# Supplementary Note: Sequential Swaps in a Three-Helix Minibinder Against a VOC Family Protein

The target is a VOC family protein from Actinomycetes.

Target sequence: MGPLADAEVVAFVPSSDLTRSGKFFAEVLGLTIVEATLYAVVARGAGTTVRITLVNELAPQPFTVLGWVVPDIGRAVADLTEHGVVFLRYPGMPQDVAGVWASPSGDKVAWFADPDGNVLSLTEFAGQLVTGAC

Starting binder sequence: GEEDDEEARDLFWALLDAAKAFQESKDDPEERRALRRRIEETYRKLLSFDNLSPRAQFIYVKNAKRLIELLDQ

Structure prediction before any mutation:
């Protein structure tokens, strides 16, 4: 058994403004706040813990720092859009009108940003068996 | 009820903002005094609800009490 095989993962997300980030993760994304201090807000979803950590300087990077696997990306994108999320569009990427990209393998991905500009994502994996899929 | 839960939520975030501003205002005595009063009033209002849902009590009131304890240390 590997040393971390049974350990839960904690995602760390940098923030320049804990209240703004905490509101986004709790009220827009629907996570539950389980702890709040002057230096971090801890939010919990389905088996996942996100520690939103206050930093002095933040330079958001162009890659995804945290993402969710969802069973129906079209529905997830619609729900988040109704909560005010604007999905990112990349020049030259064949994204649909809502911002969803379908890969050649059939996986579907959509990207958005938190209030600090950290890139987040939703993924729907292709090829998951649904009753009678073959 | 639900209206009280939403008010408690808003007060909790206001309390966090005020606590952070208080920690950052060490060079301005008047601002620190004003923020201390705002922290105390916001906290008192948050504790005044007598019919919050168990979820709102756990998220907003419990975390507000812990935040105040940290500021007093």
């Amino acid at each position: 058994m590997g040393p971390l095989a049974d350990a839960e993962v904690v995602a760390f997300v940098p923030s320049s403004d804990l209240t703004r980030s905490g509101k986004f993760f709790a009220e827009v994304l629907g996570l539950t706040i389980v702890e709040a201090t002057l230096y971090a807000v801890v939010a919990r979803g389905a088996g996942t813990t996100v520690r939103i950590t206050l930093v002095n300087e933040l330079a958001p990077q162009p890659f995804t720092v945290l993402g969710w696997v969802v069973p129906d990306i079209g529905r997830a994108v619609a729900d988040l859009t109704e909560h005010g999320v604007v999905f990112l569009r990349y020049p030259g990427m064949p994204q649909d009108v809502a911002g969803v990209w379908a890969s050649p393998s059939g996986d579907k991905v959509a990207w958005f940003a938190d209030p600090d500009g950290n890139v987040l994502s939703l993924t729907e994996f292709a090829g998951q068996l649904v009753t009678g899929a073959c | 009820g639900e209206e009280d839960d939403e008010e408690a939520r808003d007060l909790f975030w206001a309390l966090l903002d005020a606590a952070k501003a208080f920690q950052e205002s060490k060079d301005d005595p008047e601002e620190r005094r004003a923020l201390r009063r705002r922290i105390e009033e916001t906290y008192r209002k948050l504790l005044s609800f007598d019919n919050l849902s168990p979820r709102a009590q756990f998220i907003y009131v419990k975390n507000a009490k812990r935040l105040i304890e940290l500021l007093d240390q």

All structures and outcomes here are computed, not measured: each change in binding is read from how a structure prediction model rated the interface of that variant.

## 1. Mutant R9T + W13Q + R55Q

Looking at R9T + W13Q + R55Q, the predicted binding verdict was strongly unfavorable relative to the parent, here the starting design. In the parent, R9 on binder helix 1 formed a salt bridge with target E27, and W13, one turn along, lay against target T19, G22, K23 and I33 while hydrogen bonding to E27. R55 on binder helix 3 hydrogen bonded to target T32. The model could not place the mutant reliably, so its new contacts are unknown. Threonine has no charge to offer E27, and glutamine lacks tryptophan's broad aromatic surface, which probably contributed, but the three swaps cannot be separated. The parent was kept.

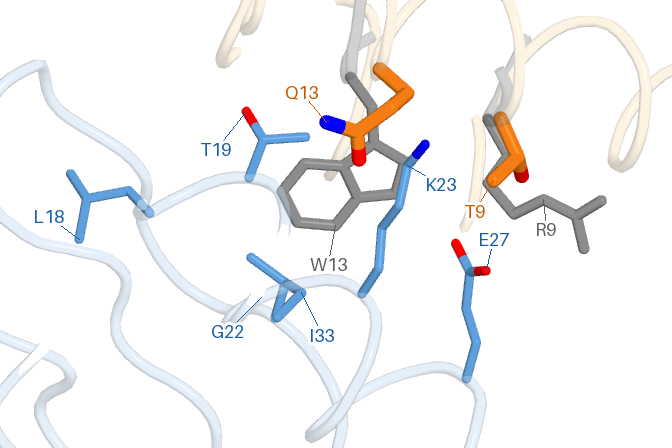
Figure 1. Close-up of W13Q and R9T laid onto the parent's pose, with the old side chains gray, the new ones orange and target residues L18, T19, G22, K23, E27 and I33 blue. Dashes in these pictures mark polar contacts in a single prediction; some don't hold up in repeat predictions, and the text doesn't count them.

## 2. Mutant N63F + L67V

In comparison to the parent, the binder carrying N63F + L67V showed a large predicted loss of affinity for the target. Both residues sit on binder helix 3. In the parent, N63 rested against target E35 and hydrogen bonded to the backbone of A36, both on a target strand, while L67 covered L38 in a target loop. No trustworthy pose emerged for the mutant. Phenylalanine cannot make asparagine's hydrogen bond, and valine is smaller than leucine, so either swap could have cost contact. Which one mattered is not resolved, and the starting design remained the parent.

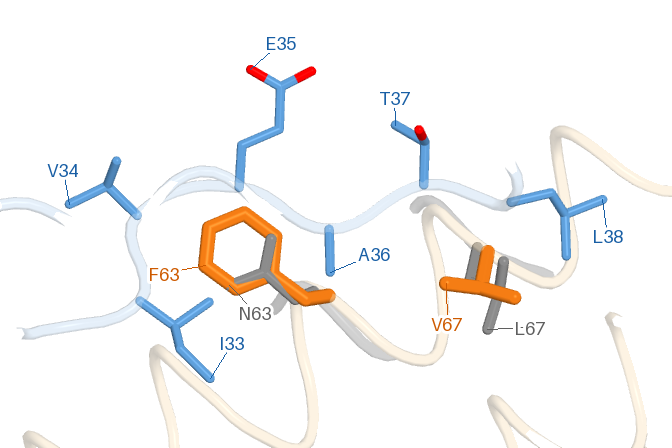
Figure 2. Close-up of N63F and L67V beside target residues I33, V34, E35, A36, T37 and L38.

## 3. Mutant R9H + K20R + Q23M

Swapping in R9H + K20R + Q23M was predicted to leave the binder a weaker binder of the target than the parent. All three positions lie on binder helix 1. R9 held its salt bridge with target E27, K20 only brushed target L38 and L54, and Q23 lay against L38. The mutant's interface was not modelled with confidence, so the replacements' contacts cannot be described. Histidine is less reliably charged than arginine, which may have weakened the pairing with E27, but K20R and Q23M arrived alongside it and could share the blame. None of the swaps was carried forward.

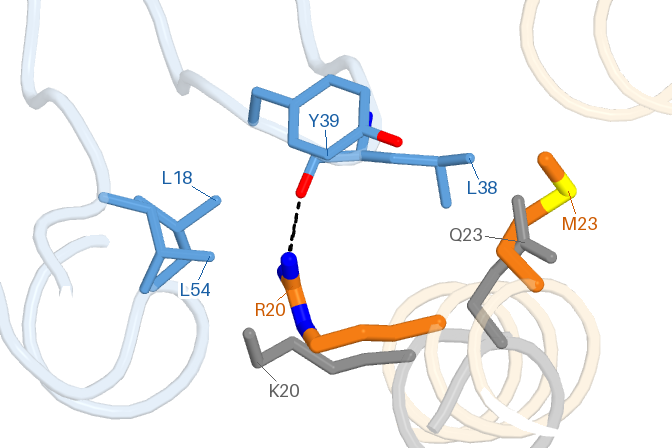
Figure 3. Close-up of K20R and Q23M beside target residues L18, L38, Y39 and L54.

## 4. Mutant R9E + Q23N + R55K

Carrying R9E + Q23N + R55K, the binder was predicted to form an interaction with the target that matched that of the parent. The contacts did change. E9 still lay against target E27, but a salt bridge had become a meeting of two negative charges, and W13 lost its hydrogen bond to the same glutamate. N23 stayed on target L38, as Q23 had. K55 merely grazed target T32, where R55 had hydrogen bonded. These contacts do not explain why the apparent losses went unpunished. With no predicted gain, the parent stayed as it was.

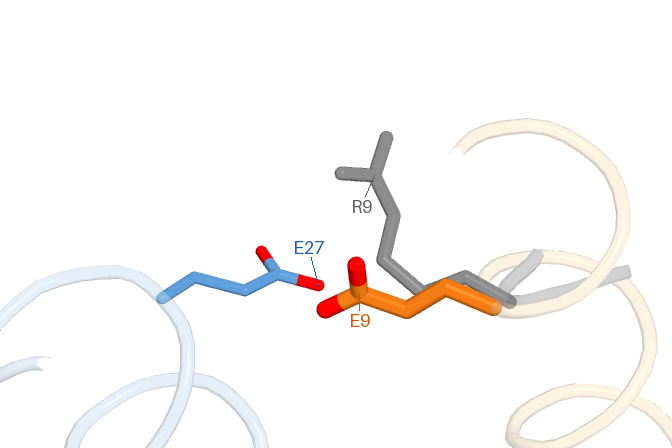
Figure 4. Close-up of R9E beside target residue E27.

## 5. Mutant W13Y + K20F + R66E

Model output for W13Y + K20F + R66E: severely impaired predicted binding to the target, compared with the parent. W13 had contacted target T19, G22, K23 and I33 and hydrogen bonded to E27. K20, on the same binder helix, touched target L38 and L54 lightly, and R66 on binder helix 3 came near target E35. The model settled on no dependable arrangement for the mutant. Tyrosine is aromatic but smaller than tryptophan, and R66E places a negative charge near a negative target residue, so both are plausible contributors. The combination does not isolate either, and the parent was retained.

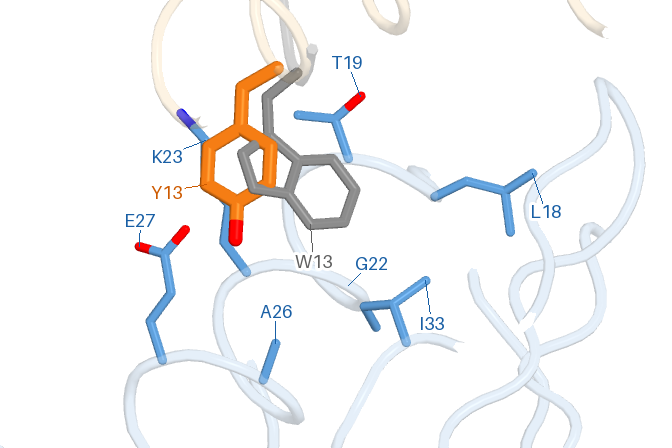
Figure 5. Close-up of W13Y laid onto the parent's pose, beside target residues L18, T19, G22, K23, A26, E27 and I33.

## 6. Mutant R55Q + L67Y

Looking at R55Q + L67Y, the predicted binding verdict was strongly unfavorable against the parent. Both swaps fall on binder helix 3. R55 had hydrogen bonded to target T32, and L67 had covered target L38. The mutant's pose was too uncertain to show what Q55 or Y67 did instead. Glutamine is shorter than arginine and uncharged, while tyrosine is bulkier and more polar than leucine; either change could have disturbed the interface. The pair leaves the cause open, and the parent went on unchanged.

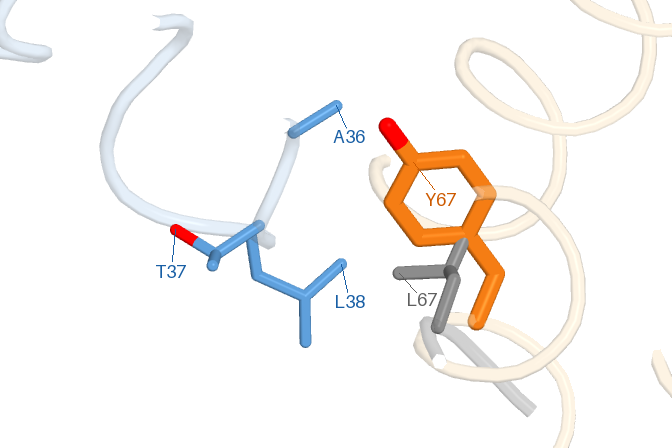
Figure 6. Close-up of L67Y laid onto the parent's pose, beside target residues A36, T37 and L38.

## 7. Mutant I59T + N63I + L67Y

In comparison to the parent, the binder carrying I59T + N63I + L67Y showed no predicted change in affinity for the target. On binder helix 3, T59 kept the parent's contact with target I33 but not the one with T32. I63 gave up the hydrogen bond to the backbone of A36 and lay against target I33, V34, E35 and A36. Y67 reached A36 and T37 as well as L38. Elsewhere, binder R55 gained a hydrogen bond to the backbone of target L31 and F58 met V34, while F12 left A36. Broader nonpolar contact may have offset the lost polar one. The parent was not replaced.

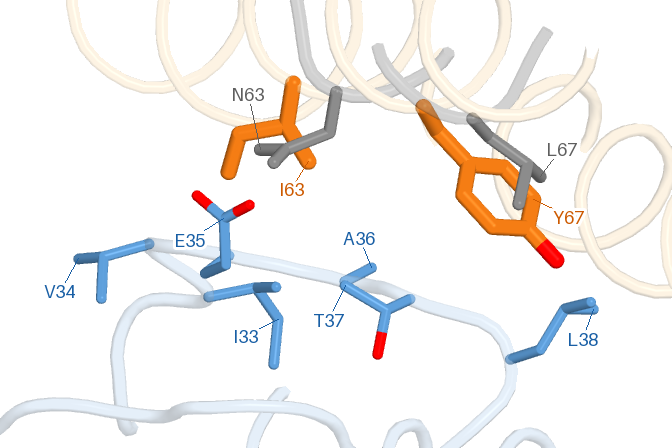
Figure 7. Close-up of N63I and L67Y beside target residues I33, V34, E35, A36, T37 and L38.

## 8. Mutant L16I + A19L

Swapping in L16I + A19L was predicted to leave the binder a weaker binder of the target than the parent. On binder helix 1, L16 had made light contact with target L18, T19, T37 and V41, and A19 had just reached L38. The mutant's contacts could not be assigned with any confidence. Isoleucine has the same size as leucine but a different shape, and leucine is much larger than alanine, so crowding at position 19 is one possible cause. The two swaps were not tested apart, and neither was kept.

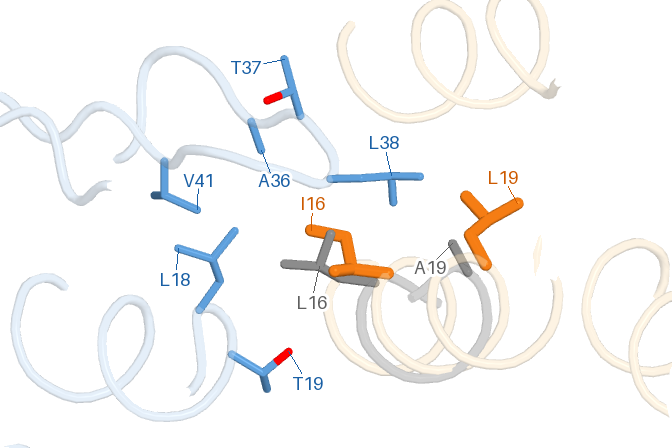
Figure 8. Close-up of L16I and A19L beside target residues L18, T19, A36, T37, L38 and V41.

## 9. Mutant R9V + A19K + K20F

Carrying R9V + A19K + K20F, the binder was predicted to form an interaction with the target that was far weaker than that of the parent. These positions all belong to binder helix 1. R9 supplied the salt bridge to target E27, A19 lightly met L38, and K20 skimmed L38 and L54. The model gave no believable placement for the replacements. Valine cannot pair with or hydrogen bond to the charged E27, which may account for part of the loss, though the bulkier K19 and the aromatic F20 are equally open to suspicion. The starting design was still the parent.

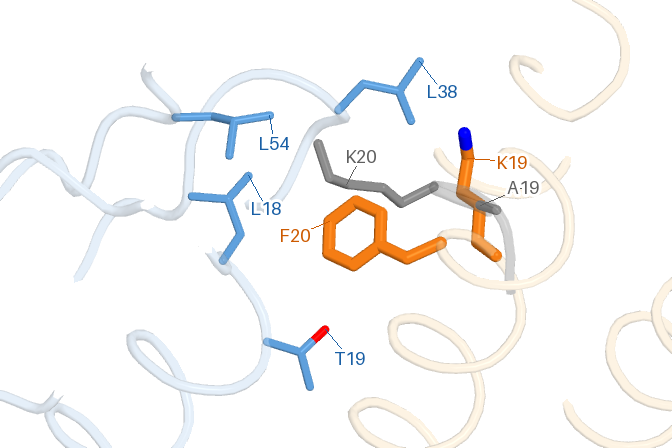
Figure 9. Close-up of K20F and A19K beside target residues L18, T19, L38 and L54.

## 10. Mutant E6R + A19G + N63F

Model output for E6R + A19G + N63F: greatly improved predicted binding to the target, relative to the parent. On binder helix 3, F63 exchanged N63's contacts with target E35 and the A36 backbone for contact with A36, T37 and L38. On helix 1, G19 touched L38 as lightly as A19 had, and position 6 had no lasting target contact before or after. Binder L16 now lay against target L18, T19 and L38, although R55 lost its hydrogen bond to T32 and I59 its contact there. The added nonpolar contact probably helped, but no single swap can be credited. All three were carried forward in the new parent.

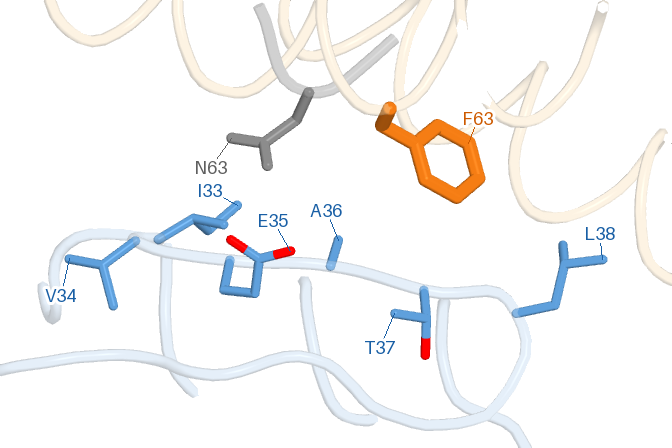
Figure 10. Close-up of N63F beside target residues I33, V34, E35, A36, T37 and L38.

## 11. Mutant W13K + I59M

Looking at W13K + I59M, the predicted binding verdict was strongly unfavorable against the new parent. In that parent, W13 on binder helix 1 still contacted target T19, G22, K23 and I33 and hydrogen bonded to E27, while I59 on helix 3 lay against V34. The mutant had no well-defined interface in the model. Lysine replaces an aromatic surface with a positive charge that would sit near target K23, a likely source of repulsion. I59M may also have contributed. The parent from mutant 10 stood.

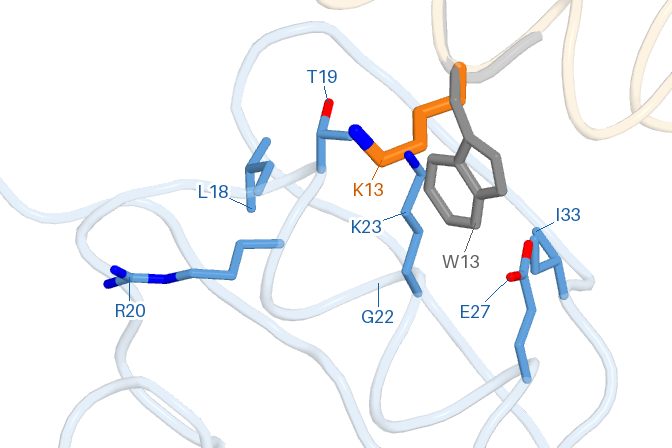
Figure 11. Close-up of W13K laid onto the parent's pose, beside target residues L18, T19, R20, G22, K23, E27 and I33.

## 12. Mutant L16E + I59F

In comparison to the parent, the binder carrying L16E + I59F showed a large predicted loss of affinity for the target. L16 on binder helix 1 had been covering target L18, T19 and L38, and I59 on helix 3 had met V34. The model left the mutant's contacts unsettled. Glutamate puts a charge where leucine had faced two target leucines, a poor match in polarity. The larger F59 was tested only together with it, so its own effect is unknown. The parent was unchanged.

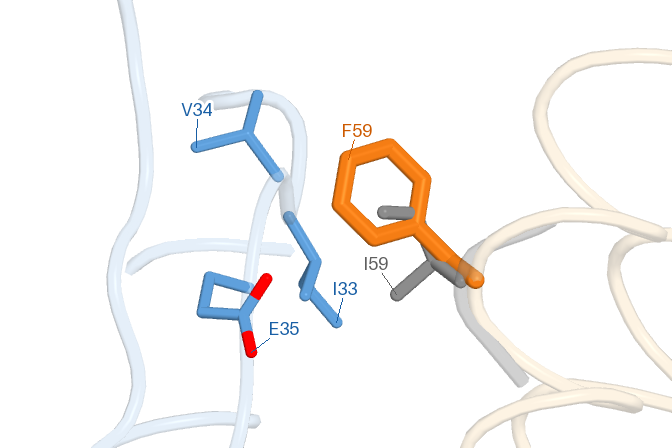
Figure 12. Close-up of I59F laid onto the parent's pose, beside target residues I33, V34 and E35.

## 13. Mutant L16R + G19L

Swapping in L16R + G19L was predicted to leave the binder a far weaker binder of the target than the parent. Both swaps are on binder helix 1, where L16 contacted target L18, T19 and L38 and G19 grazed L38. Again the predicted complex was too uncertain to interpret in detail. Arginine, like any charged side chain, suits the leucines L18 and L38 poorly, and this may explain some of the loss. G19L added bulk nearby, so the two effects remain entangled. Both swaps were dropped.

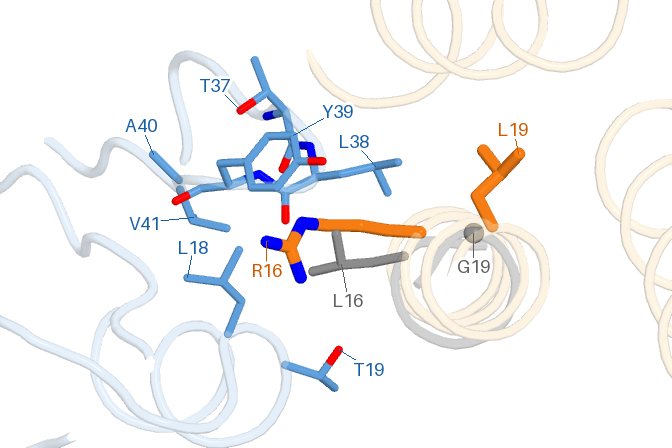
Figure 13. Close-up of L16R and G19L laid onto the parent's pose, beside target residues L18, T19, T37, L38, Y39, A40 and V41.

## 14. Mutant I59V + L70Y

Carrying I59V + L70Y, the binder was predicted to form an interaction with the target that was stronger than that of the parent. Both positions are on binder helix 3. V59 lay against target I33, V34 and E35, where I59 had met only V34. Y70 rested fully on target L38, which L70 had barely reached. Tyrosine's larger aromatic side chain may have provided that extra contact, but the swaps were made together and the credit cannot be divided. Both were carried forward, joining E6R, A19G and N63F in the new parent.

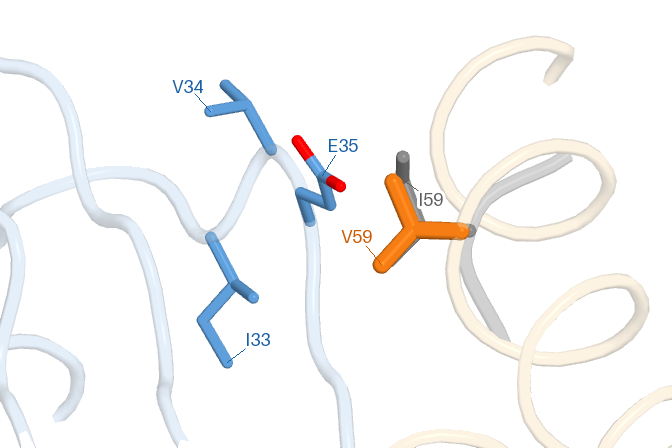
Figure 14. Close-up of I59V beside target residues I33, V34 and E35.

## 15. Mutant W13Q + F63L

Model output for W13Q + F63L: severely impaired predicted binding to the target, compared with the parent. W13 on binder helix 1 had held target T19, G22, K23 and I33 and hydrogen bonded to E27. F63 on helix 3 had covered A36, T37 and L38. No firm pose was available to show what replaced these contacts. Both swaps remove an aromatic ring, and the smaller surfaces left behind are a reasonable explanation, without telling which loss weighed more. The parent was kept.

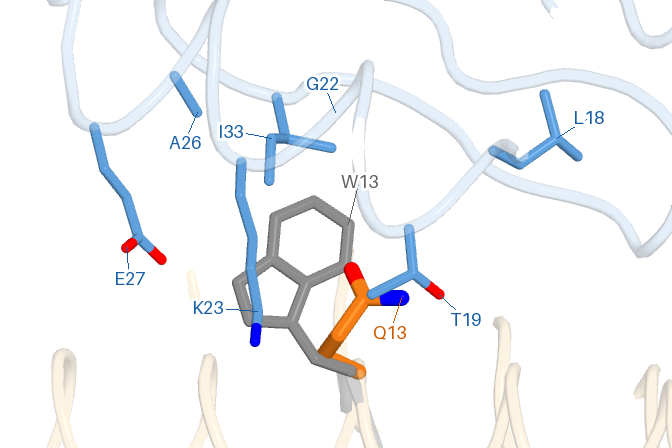
Figure 15. Close-up of W13Q laid onto the parent's pose, beside target residues L18, T19, G22, K23, A26, E27 and I33.

## 16. Mutant D17E + K20S

Looking at D17E + K20S, the predicted binding verdict was neutral against the parent. On binder helix 1, D17 had contacted and hydrogen bonded to target T19 while sitting near the target's own D17, a like charge. E17 stayed against T19, with the hydrogen bond now coming from the binder's backbone. S20 only skimmed target L38, which K20 had covered. Glutamate keeps aspartate's charge, which may be why this position tolerated the change. The smaller S20 brought no predicted penalty in this pairing. Neither swap entered the parent.

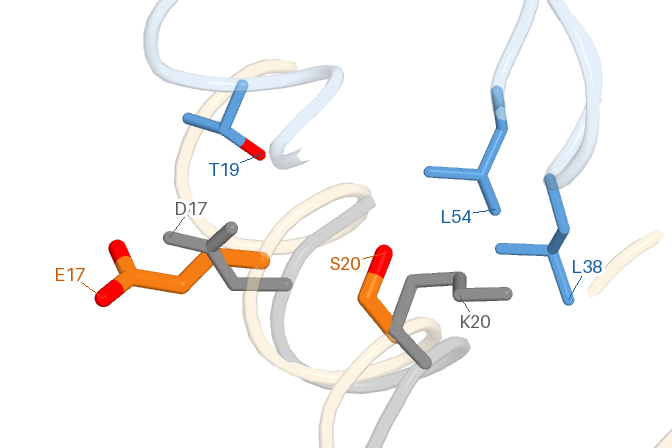
Figure 16. Close-up of D17E and K20S beside target residues T19, L38 and L54.

## 17. Mutant R9Y + E24K

In comparison to the parent, the binder carrying R9Y + E24K showed a predicted gain in affinity for the target. On binder helix 1, Y9 replaced R9's salt bridge with a hydrogen bond to target E27 and still lay against it. Position 24 had no steady target contact before or after. Binder W13 lost its hydrogen bond to E27 but met V41, K20 hydrogen bonded to the backbone of L38, and R55 did so to the backbone of I33. L16 no longer contacted T19, and binder D10 no longer sat near the like-charged E27. Tyrosine can offer both aromatic surface and a hydrogen bond, which may have helped, but E24K was not tested separately. Both swaps were kept.

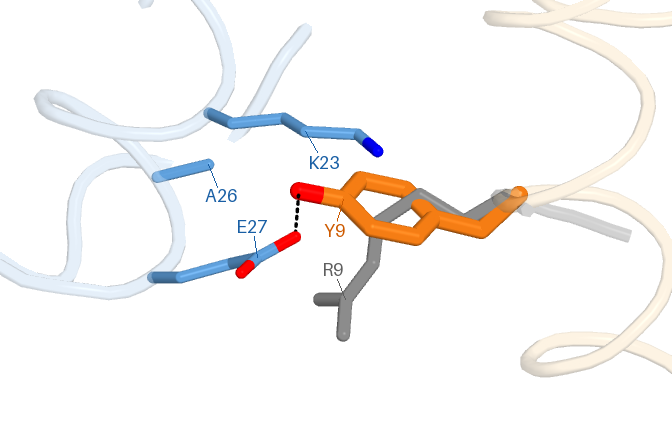
Figure 17. Close-up of R9Y beside target residues K23, A26 and E27.

## Final design

The best design overall was mutant 17, which carries E6R, R9Y, A19G, E24K, I59V, N63F and L70Y. It was predicted to bind far better than the starting design, with a confidently modelled interface.

Final binder sequence: GEEDDREAYDLFWALLDAGKAFQKSKDDPEERRALRRRIEETYRKLLSFDNLSPRAQFVYVKFAKRLIEYLDQ

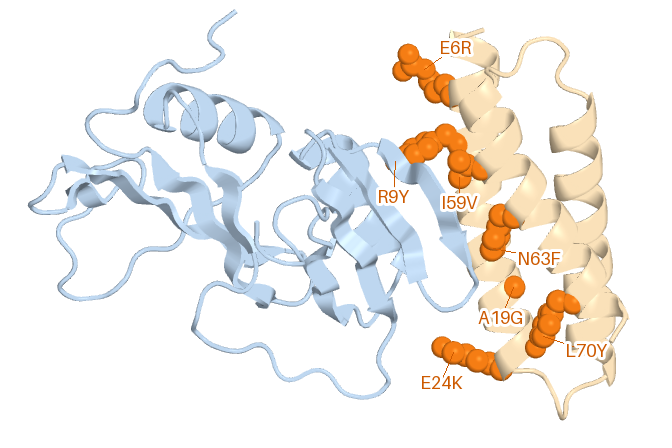
Figure 18. The whole final complex, with the target pale blue, the binder pale orange and the side chains that differ from the start shown as orange spheres.

## What this target wants from a binder

The predictions favor a binder that lays helices 1 and 3 over the target's first helix, the neighboring strand and the loop at L38. On helix 1, position 13 should stay tryptophan: glutamine, tyrosine and lysine all appeared in mutants with large predicted losses, though always in company. Position 16 favors leucine against target L18 and L38; isoleucine, glutamate and arginine all came with losses. Position 19 seems to want a small residue, since leucine and lysine fared poorly and glycine was part of a large gain.

Position 9 faces target E27. Tyrosine was in the best design and glutamate was tolerated, so a positive charge does not appear essential, while threonine, histidine and valine occurred only in weaker mutants. Aspartate or glutamate serves at 17. Lysine at 20 is a sound choice; serine was tolerated, but phenylalanine twice accompanied large losses.

On helix 3, phenylalanine at 63 is favored over target A36, T37 and L38, yet it also appeared in one failed pair, so its surroundings matter. Position 59 favors a compact side chain, with valine in a gain and threonine tolerated, whereas methionine and phenylalanine came with losses. Tyrosine at 70 adds contact with L38. Leucine is the safer choice at 67, where tyrosine gave mixed results and valine was seen only in a failure. Arginine at 55 is favored and lysine tolerated, but glutamine appeared only in failures. Near target E35, the final model pairs K62 and R66 in salt bridges, so positive charge suits both.

What to avoid, on these predictions, is charge at position 16, bulk at position 19 and any replacement of W13. Because every mutant combined swaps, these remain lessons about combinations, best confirmed one swap at a time.